Client: The target is the FeoA-like domain-containing ferrous iron transporter protein from Marispirochaeta: MESGINHPDHQLISLADVPPGAEVRIRSLRGGRGMRQRLLDLGVVPGEKIRVIRGGRGMPHVLMVKTSKIMLGHGIVRHILVSLSSSEDPPEEQN

The starting nanobody, numbered sequentially, is: QVQLQESGGGLVQAGGSLRLSCAVSGSIFNIDLMDWYRQAPGKQRELVASLEDDGTTEYADSVKGRFTITRDNAKNTVYLQMNSLKPEDTAVYYCHADADTSGIRYGILDYWGQGTQVTVSS

Consultant: All structures and binding effects here come from computation, not measurement.

Client: Assume the nanobody's serine 50 goes to alanine and isoleucine 108 to leucine. Is binding predicted to drop?

Consultant: Yes, it is predicted to drop sharply, with no reliable placement on the target. In CDR3, Ile108 lies against target Leu42 and Ile76 while its backbone hydrogen-bonds to Met71 and Gly73. Leucine branches differently and may fit poorly, but CDR2 also loses a hydroxyl near target Arg78. The starting design remains the parent.

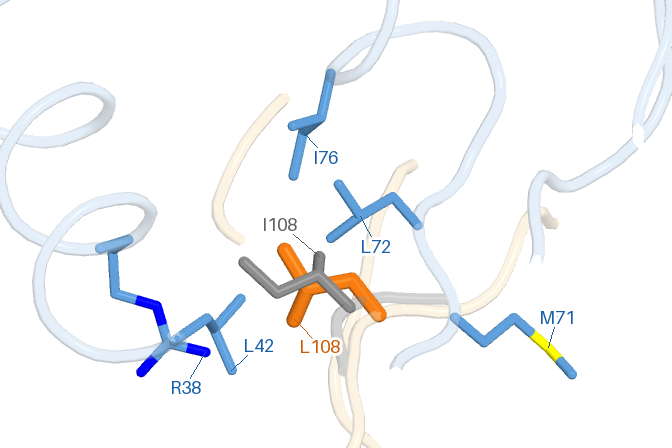
Isoleucine 108 to leucine near target Leu42, Met71 and Ile76, with the old side chain gray, the new orange and target residues blue. Each close-up shows one of several predicted models, with close polar atoms joined by dashes; the discussion ignores those that don't recur across predictions.

Client: Does predicted binding survive tyrosine 106 to glutamine with glycine 107 to alanine?

Consultant: Yes, and it improves. Gln106 keeps the backbone hydrogen bond to target Met71 and adds contact with Leu42 and Ile70. Ala107 rests against Met71, which glycine only grazed. Closer CDR3 packing may explain the gain, and both mutations enter the parent.

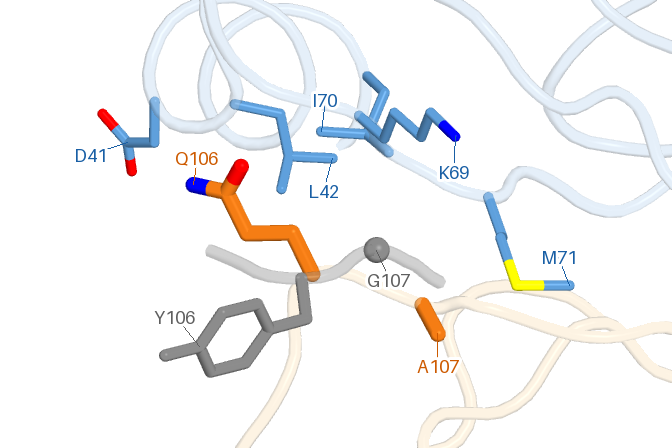
Tyrosine 106 to glutamine and glycine 107 to alanine beside target Leu42, Ile70 and Met71.

Client: Is the effect of aspartate 32 to asparagine with leucine 109 to tyrosine positive, negative or null?

Consultant: Strongly negative in the prediction, leaving no trustworthy complex. Asp32 in CDR1 forms a salt bridge with target Arg38, which neutral asparagine cannot do. Tyrosine also adds bulk where Leu109 meets target Met71, so either could be responsible. The parent stays.

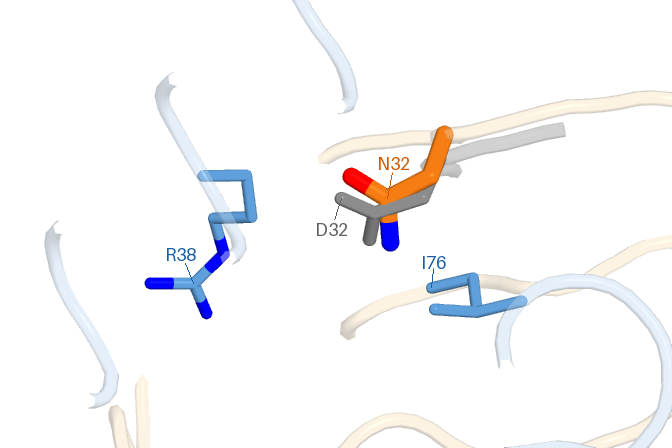
Aspartate 32 to asparagine near target Arg38 and Ile76.

Client: Suppose alanine 107 becomes serine and aspartate 110 proline. Does predicted binding fall?

Consultant: No, it stays about level. Ser107 still touches target Met71. Pro110 gives up a hydrogen bond to the target's His74 backbone but reaches Pro60, while the nanobody's Gln106 loses its bond to Met71. Gains and losses may cancel, and neither mutation is kept.

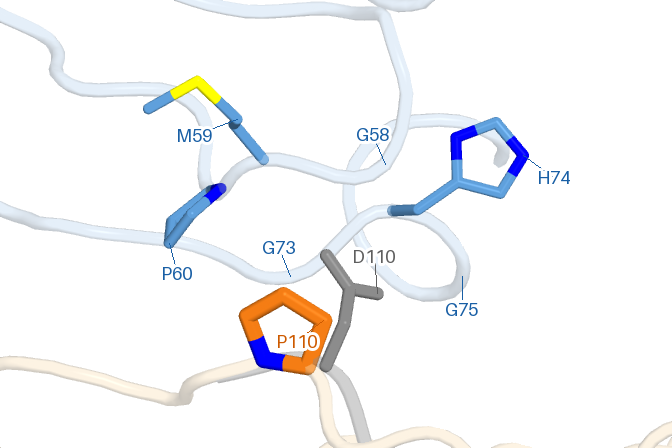
Aspartate 110 to proline near target Pro60, Gly73 and His74.

Client: Does binding withstand leucine 33 to lysine with aspartate 54 to threonine?

Consultant: No, it is predicted to weaken greatly, and the model cannot settle on a pose. Leu33 sits among target Met35, Gly75 and Ile76, a nonpolar patch likely to resist a charge. In CDR2, Asp54's hydrogen bond to the target's Gly34 backbone is also at risk. Both are discarded.

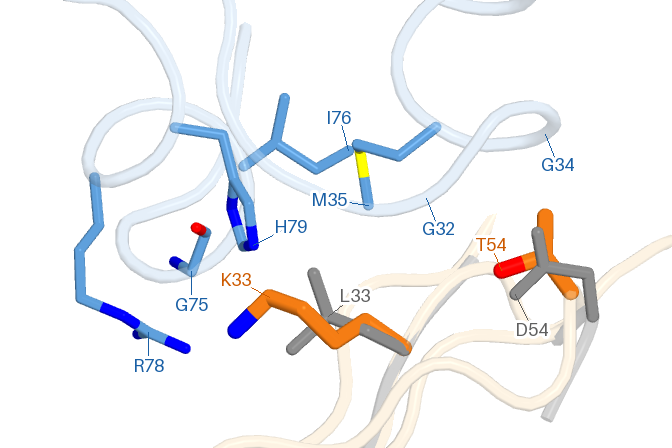
Leucine 33 to lysine and aspartate 54 to threonine, overlaid on the parent's pose near target Gly34, Met35 and Ile76.

Client: What is the effect of glutamate 58 to proline with alanine 107 to aspartate?

Consultant: Negative, as predicted. Asp107 gains a hydrogen bond to the target's Met71 backbone, but Pro58 loses the salt bridge to target Arg30. The nanobody's Leu33 also slips off target Met35, and its Glu52 off Gly31 and Gly32. Proline may be distorting CDR2. The parent is unchanged.

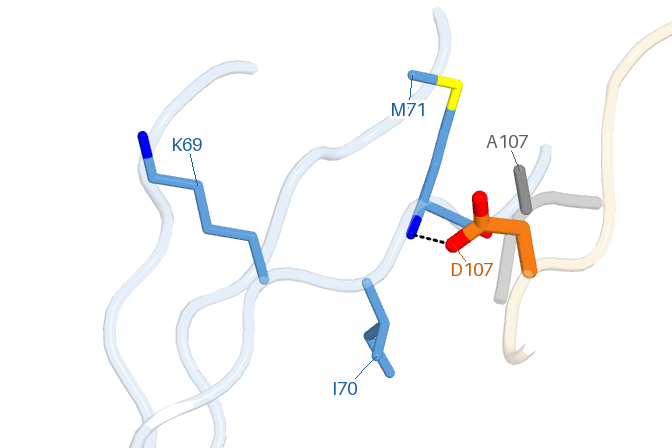
Alanine 107 to aspartate beside target Lys69, Ile70 and Met71.

Client: Assume glutamate 58 goes to tryptophan and leucine 109 to asparagine. Is binding predicted to drop?

Consultant: Yes, steeply, with no dependable pose. Tryptophan cannot replace the salt bridge to target Arg30, and polar asparagine is probably a poorer partner than leucine for target Met71. Neither carries forward.

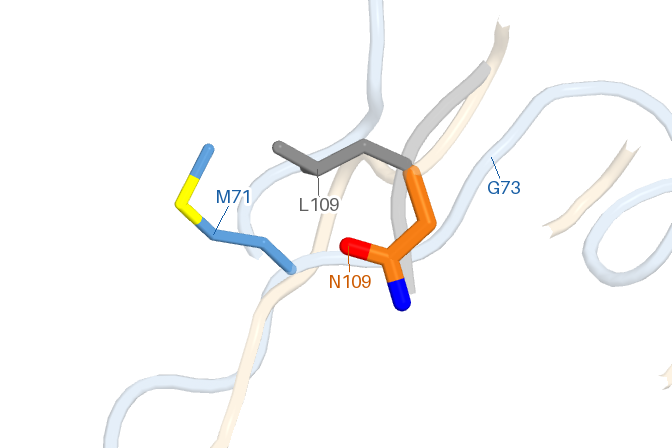
Leucine 109 to asparagine, overlaid on the parent's pose near target Met71 and Gly73.

Client: Does predicted binding survive alanine 107 to methionine with leucine 109 to tryptophan?

Consultant: Yes, essentially intact. Trp109 covers target Pro60 as well as Met71, so a large ring can fit here. However, Met107 only brushes Met71, and salt bridges to target Arg30 and Arg38 from the nanobody's Glu58 and Asp100 disappear. The parent stands.

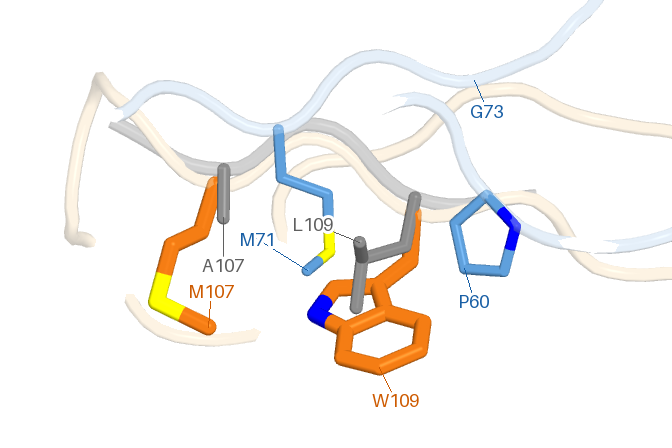
Leucine 109 to tryptophan and alanine 107 to methionine near target Pro60, Met71 and Gly73.

Client: Is glutamine 106 to leucine with aspartate 110 to asparagine positive, negative or null?

Consultant: Positive for predicted affinity. Leu106 retains target Ile70 and the Met71 backbone bond. Asn110 keeps the hydrogen bond to the target's His74 backbone, adds one to Gly58 and touches Pro60. Its amide can donate hydrogen bonds, as aspartate normally cannot, which may draw in this target loop. Framework Trp112 now also reaches Gly58, and the nanobody's Glu58 switches from target Arg30 to Arg78. This becomes the parent.

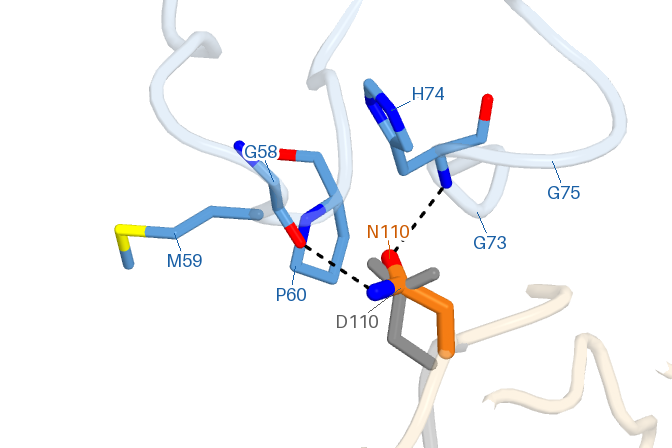
Aspartate 110 to asparagine near target Gly58, Pro60 and His74.

Client: Say aspartate 54 becomes glycine and glutamate 58 valine. Is binding expected to drop?

Consultant: Yes, a large drop is predicted. Asp54's hydrogen bond to the target's Arg33 backbone and Glu58's salt bridge to target Arg78 both vanish, and neither replacement makes lasting contact. CDR2's acidic groups appear well suited to this arginine-rich surface, so the parent keeps them.

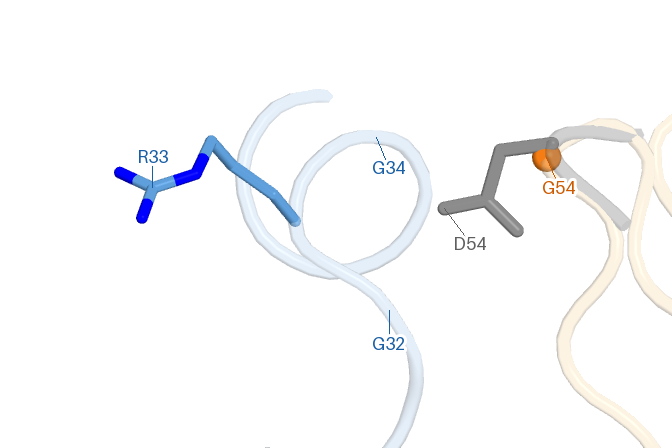
Aspartate 54 to glycine beside target Gly32, Arg33 and Gly34.

Client: Does binding hold up under leucine 106 to phenylalanine with asparagine 110 to aspartate?

Consultant: No, it is predicted to weaken. Phe106 makes the same contacts as leucine. Asp110 hydrogen-bonds to target His74 but lets go of Gly58 and Pro60, and the nanobody's Trp112 loses Gly58 too. That points toward position 110, without isolating it. Neither is adopted.

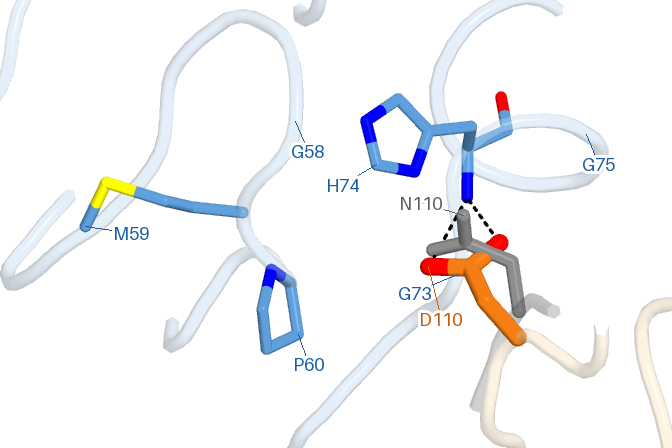
Asparagine 110 to aspartate near target Gly58, Pro60 and His74.

Client: What effect does serine 50 to arginine have, together with asparagine 110 to aspartate?

Consultant: A strongly negative predicted one, with no credible pose. Ser50 hydrogen-bonds to target Arg78, so arginine would put a bulky positive group beside another. That plausibly compounds losing Asn110's bond to target Gly58. The parent stays.

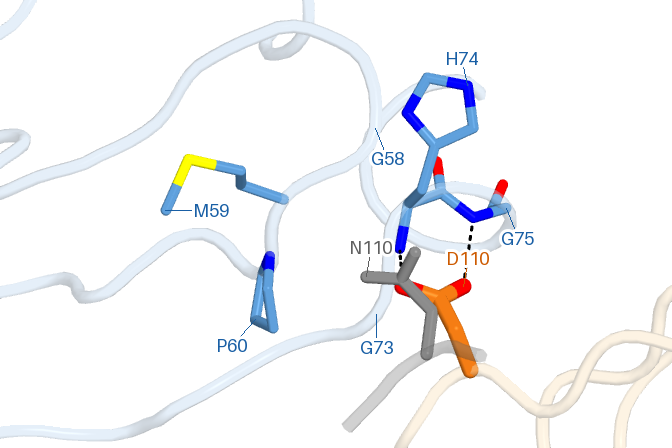
Asparagine 110 to aspartate beside target Gly58, Gly73 and His74.

Client: Assume aspartate 54 goes to leucine and asparagine 110 to tryptophan. Does predicted binding drop?

Consultant: Yes, severely, and the placement becomes uncertain. Leucine's side chain cannot hydrogen-bond to the target's Arg33 backbone, and tryptophan may be too large to fit between target Gly58 and His74. Both are set aside.

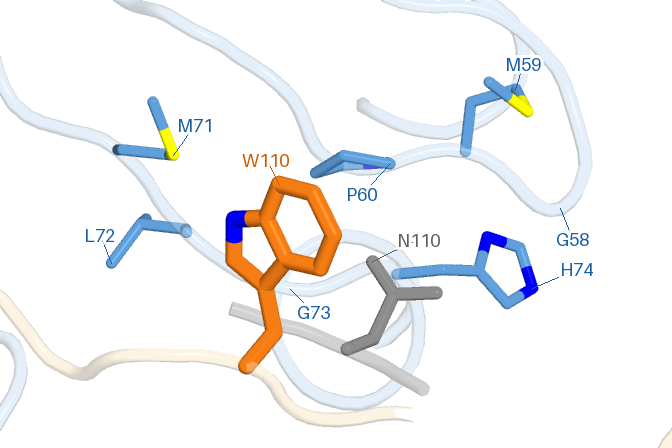
Asparagine 110 to tryptophan among target Gly58, Pro60 and His74.

Client: Does binding survive aspartate 98 to lysine with leucine 106 to serine?

Consultant: No, the prediction is much weaker, without a convincing complex. Asp98 in CDR3 hydrogen-bonds to the backbone of target Gly75 and Ile76 near the start of a helix, where a negative charge is generally welcome. Lysine reverses that charge, while serine offers target Ile70 less nonpolar surface. Neither is kept.

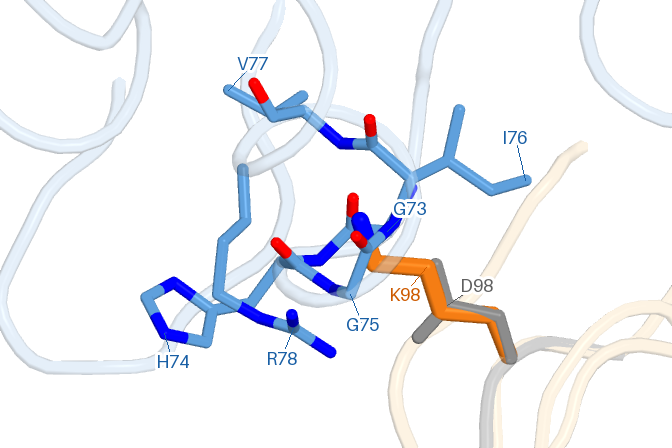
Aspartate 98 to lysine, overlaid on the parent's pose near target Gly73, Gly75 and Ile76.

Client: Is leucine 33 to asparagine with isoleucine 108 to valine positive, negative or null?

Consultant: Heavily negative in the model, which finds no reliable pose. Asparagine brings a polar group to target Met35 and Ile76, and valine shortens the side chain meeting Leu72 and Ile76. Both plausibly loosen the hydrophobic center. The parent is retained.

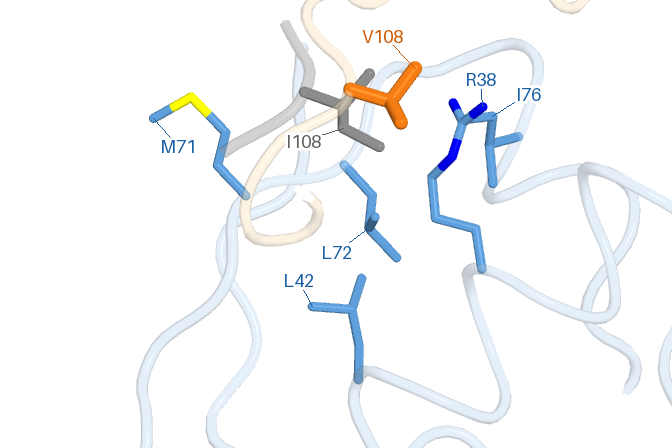
Isoleucine 108 to valine near target Met71, Leu72 and Ile76.

Client: Suppose aspartate 35 and aspartate 98 both go to glycine. Is binding predicted to drop?

Consultant: Yes, drastically, with no well-defined pose. Glycine has no side chain to supply Asp35's salt bridge with target Arg78 or Asp98's hydrogen bonds to target Gly75 and Ile76. Their shares of the loss cannot be separated, and both aspartates stay.

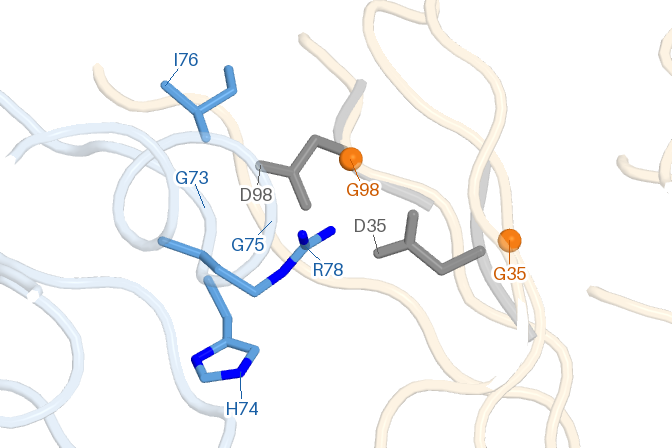
Aspartates 35 and 98 to glycine, overlaid on the parent's pose near target Gly75, Ile76 and Arg78.

Client: Does predicted binding survive arginine 105 to asparagine with leucine 106 to phenylalanine?

Consultant: Yes, about unchanged. Arg105 only skims target Leu42, whereas Asn105 rests against it and hydrogen-bonds to Arg38. Phe106 preserves leucine's contacts with target Ile70 and Met71. The added contacts bring no clear net benefit, so the parent stands.

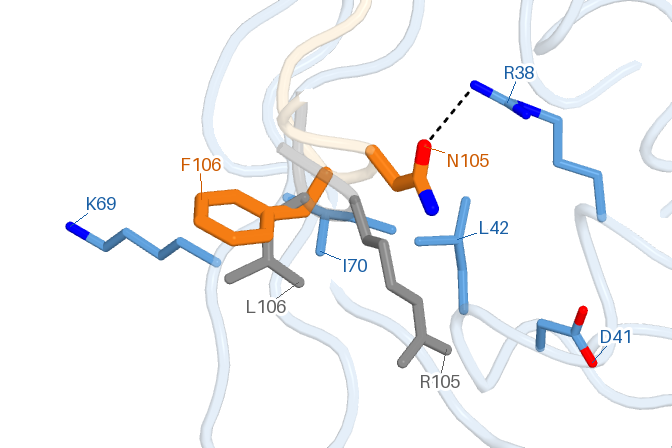
Arginine 105 to asparagine and leucine 106 to phenylalanine near target Arg38, Leu42 and Ile70.

Client: What is the effect of asparagine 30 to arginine with alanine 99 to valine?

Consultant: Positive, according to the prediction. Asn30 in CDR1 scarcely meets target Arg38, and arginine places a like charge near it. Position 99 makes no persistent target contact before or after. The contacts do not explain the gain, but both mutations join the parent.

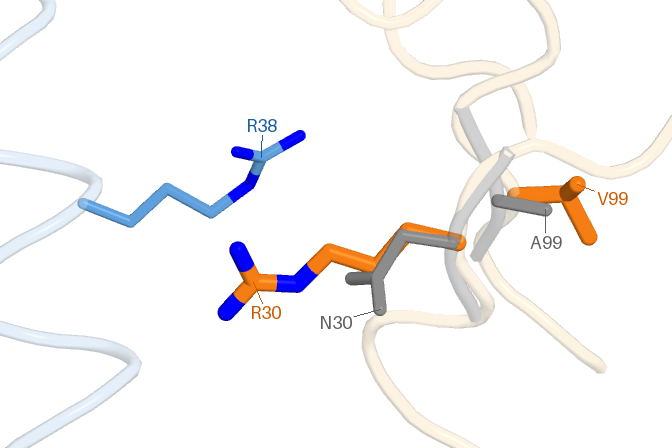
Asparagine 30 to arginine and alanine 99 to valine, with target Arg38.

Client: Assume leucine 33 goes to histidine and aspartate 54 to glutamine. Is binding predicted to drop?

Consultant: Yes, by a wide margin. His33 keeps target Gly75 and reaches His79 but loses Met35. Gln54 merely grazes target Gly34, whereas aspartate hydrogen-bonds to the backbone of both Arg33 and Gly34. Either loss could matter, and the parent stays.

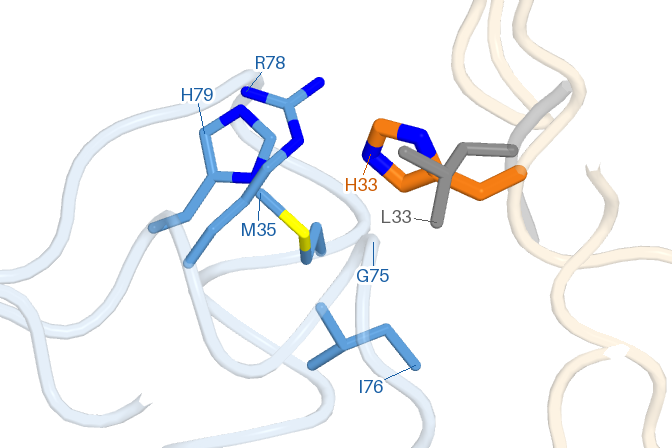
Leucine 33 to histidine near target Met35, Gly75 and His79.

Client: Which design comes out best?

Consultant: The one carrying Arg30, Val99, Leu106, Ala107 and Asn110. It has a confidently modelled interface and is predicted to bind far better than the start: QVQLQESGGGLVQAGGSLRLSCAVSGSIFRIDLMDWYRQAPGKQRELVASLEDDGTTEYADSVKGRFTITRDNAKNTVYLQMNSLKPEDTAVYYCHADVDTSGIRLAILNYWGQGTQVTVSS

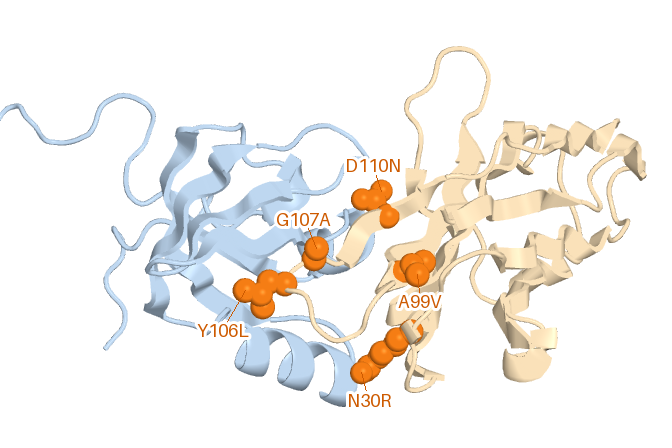
The final complex, with the target pale blue, the nanobody pale orange and side chains differing from the start as orange spheres.

Client: What does this target want from a binder?

Consultant: The predictions favor a hydrophobic center surrounded by polar and acidic groups, though paired mutations leave each position's role an inference. Nanobody Leu33 covers target Met35, and Ile108 meets Leu72 and Ile76. The backbone at binder positions 106 and 108 pairs with target Met71 and Gly73.

Around that center, they favor the nanobody's Asp32 and Asp100 facing target Arg38, and its Asp35, Ser50 and Glu58 facing Arg78. Short acidic side chains at binder positions 54 and 98 engage exposed target backbone, and asparagine at 110 links target Gly58 and His74. Binder positions 105 to 107 appear more forgiving, and 109 can hold leucine or tryptophan.

The predictions argue against polar residues at binder position 33, reshaping Ile108, removing the acids at 32, 35, 54, 58 or 98, and placing arginine at 50 or tryptophan at 110.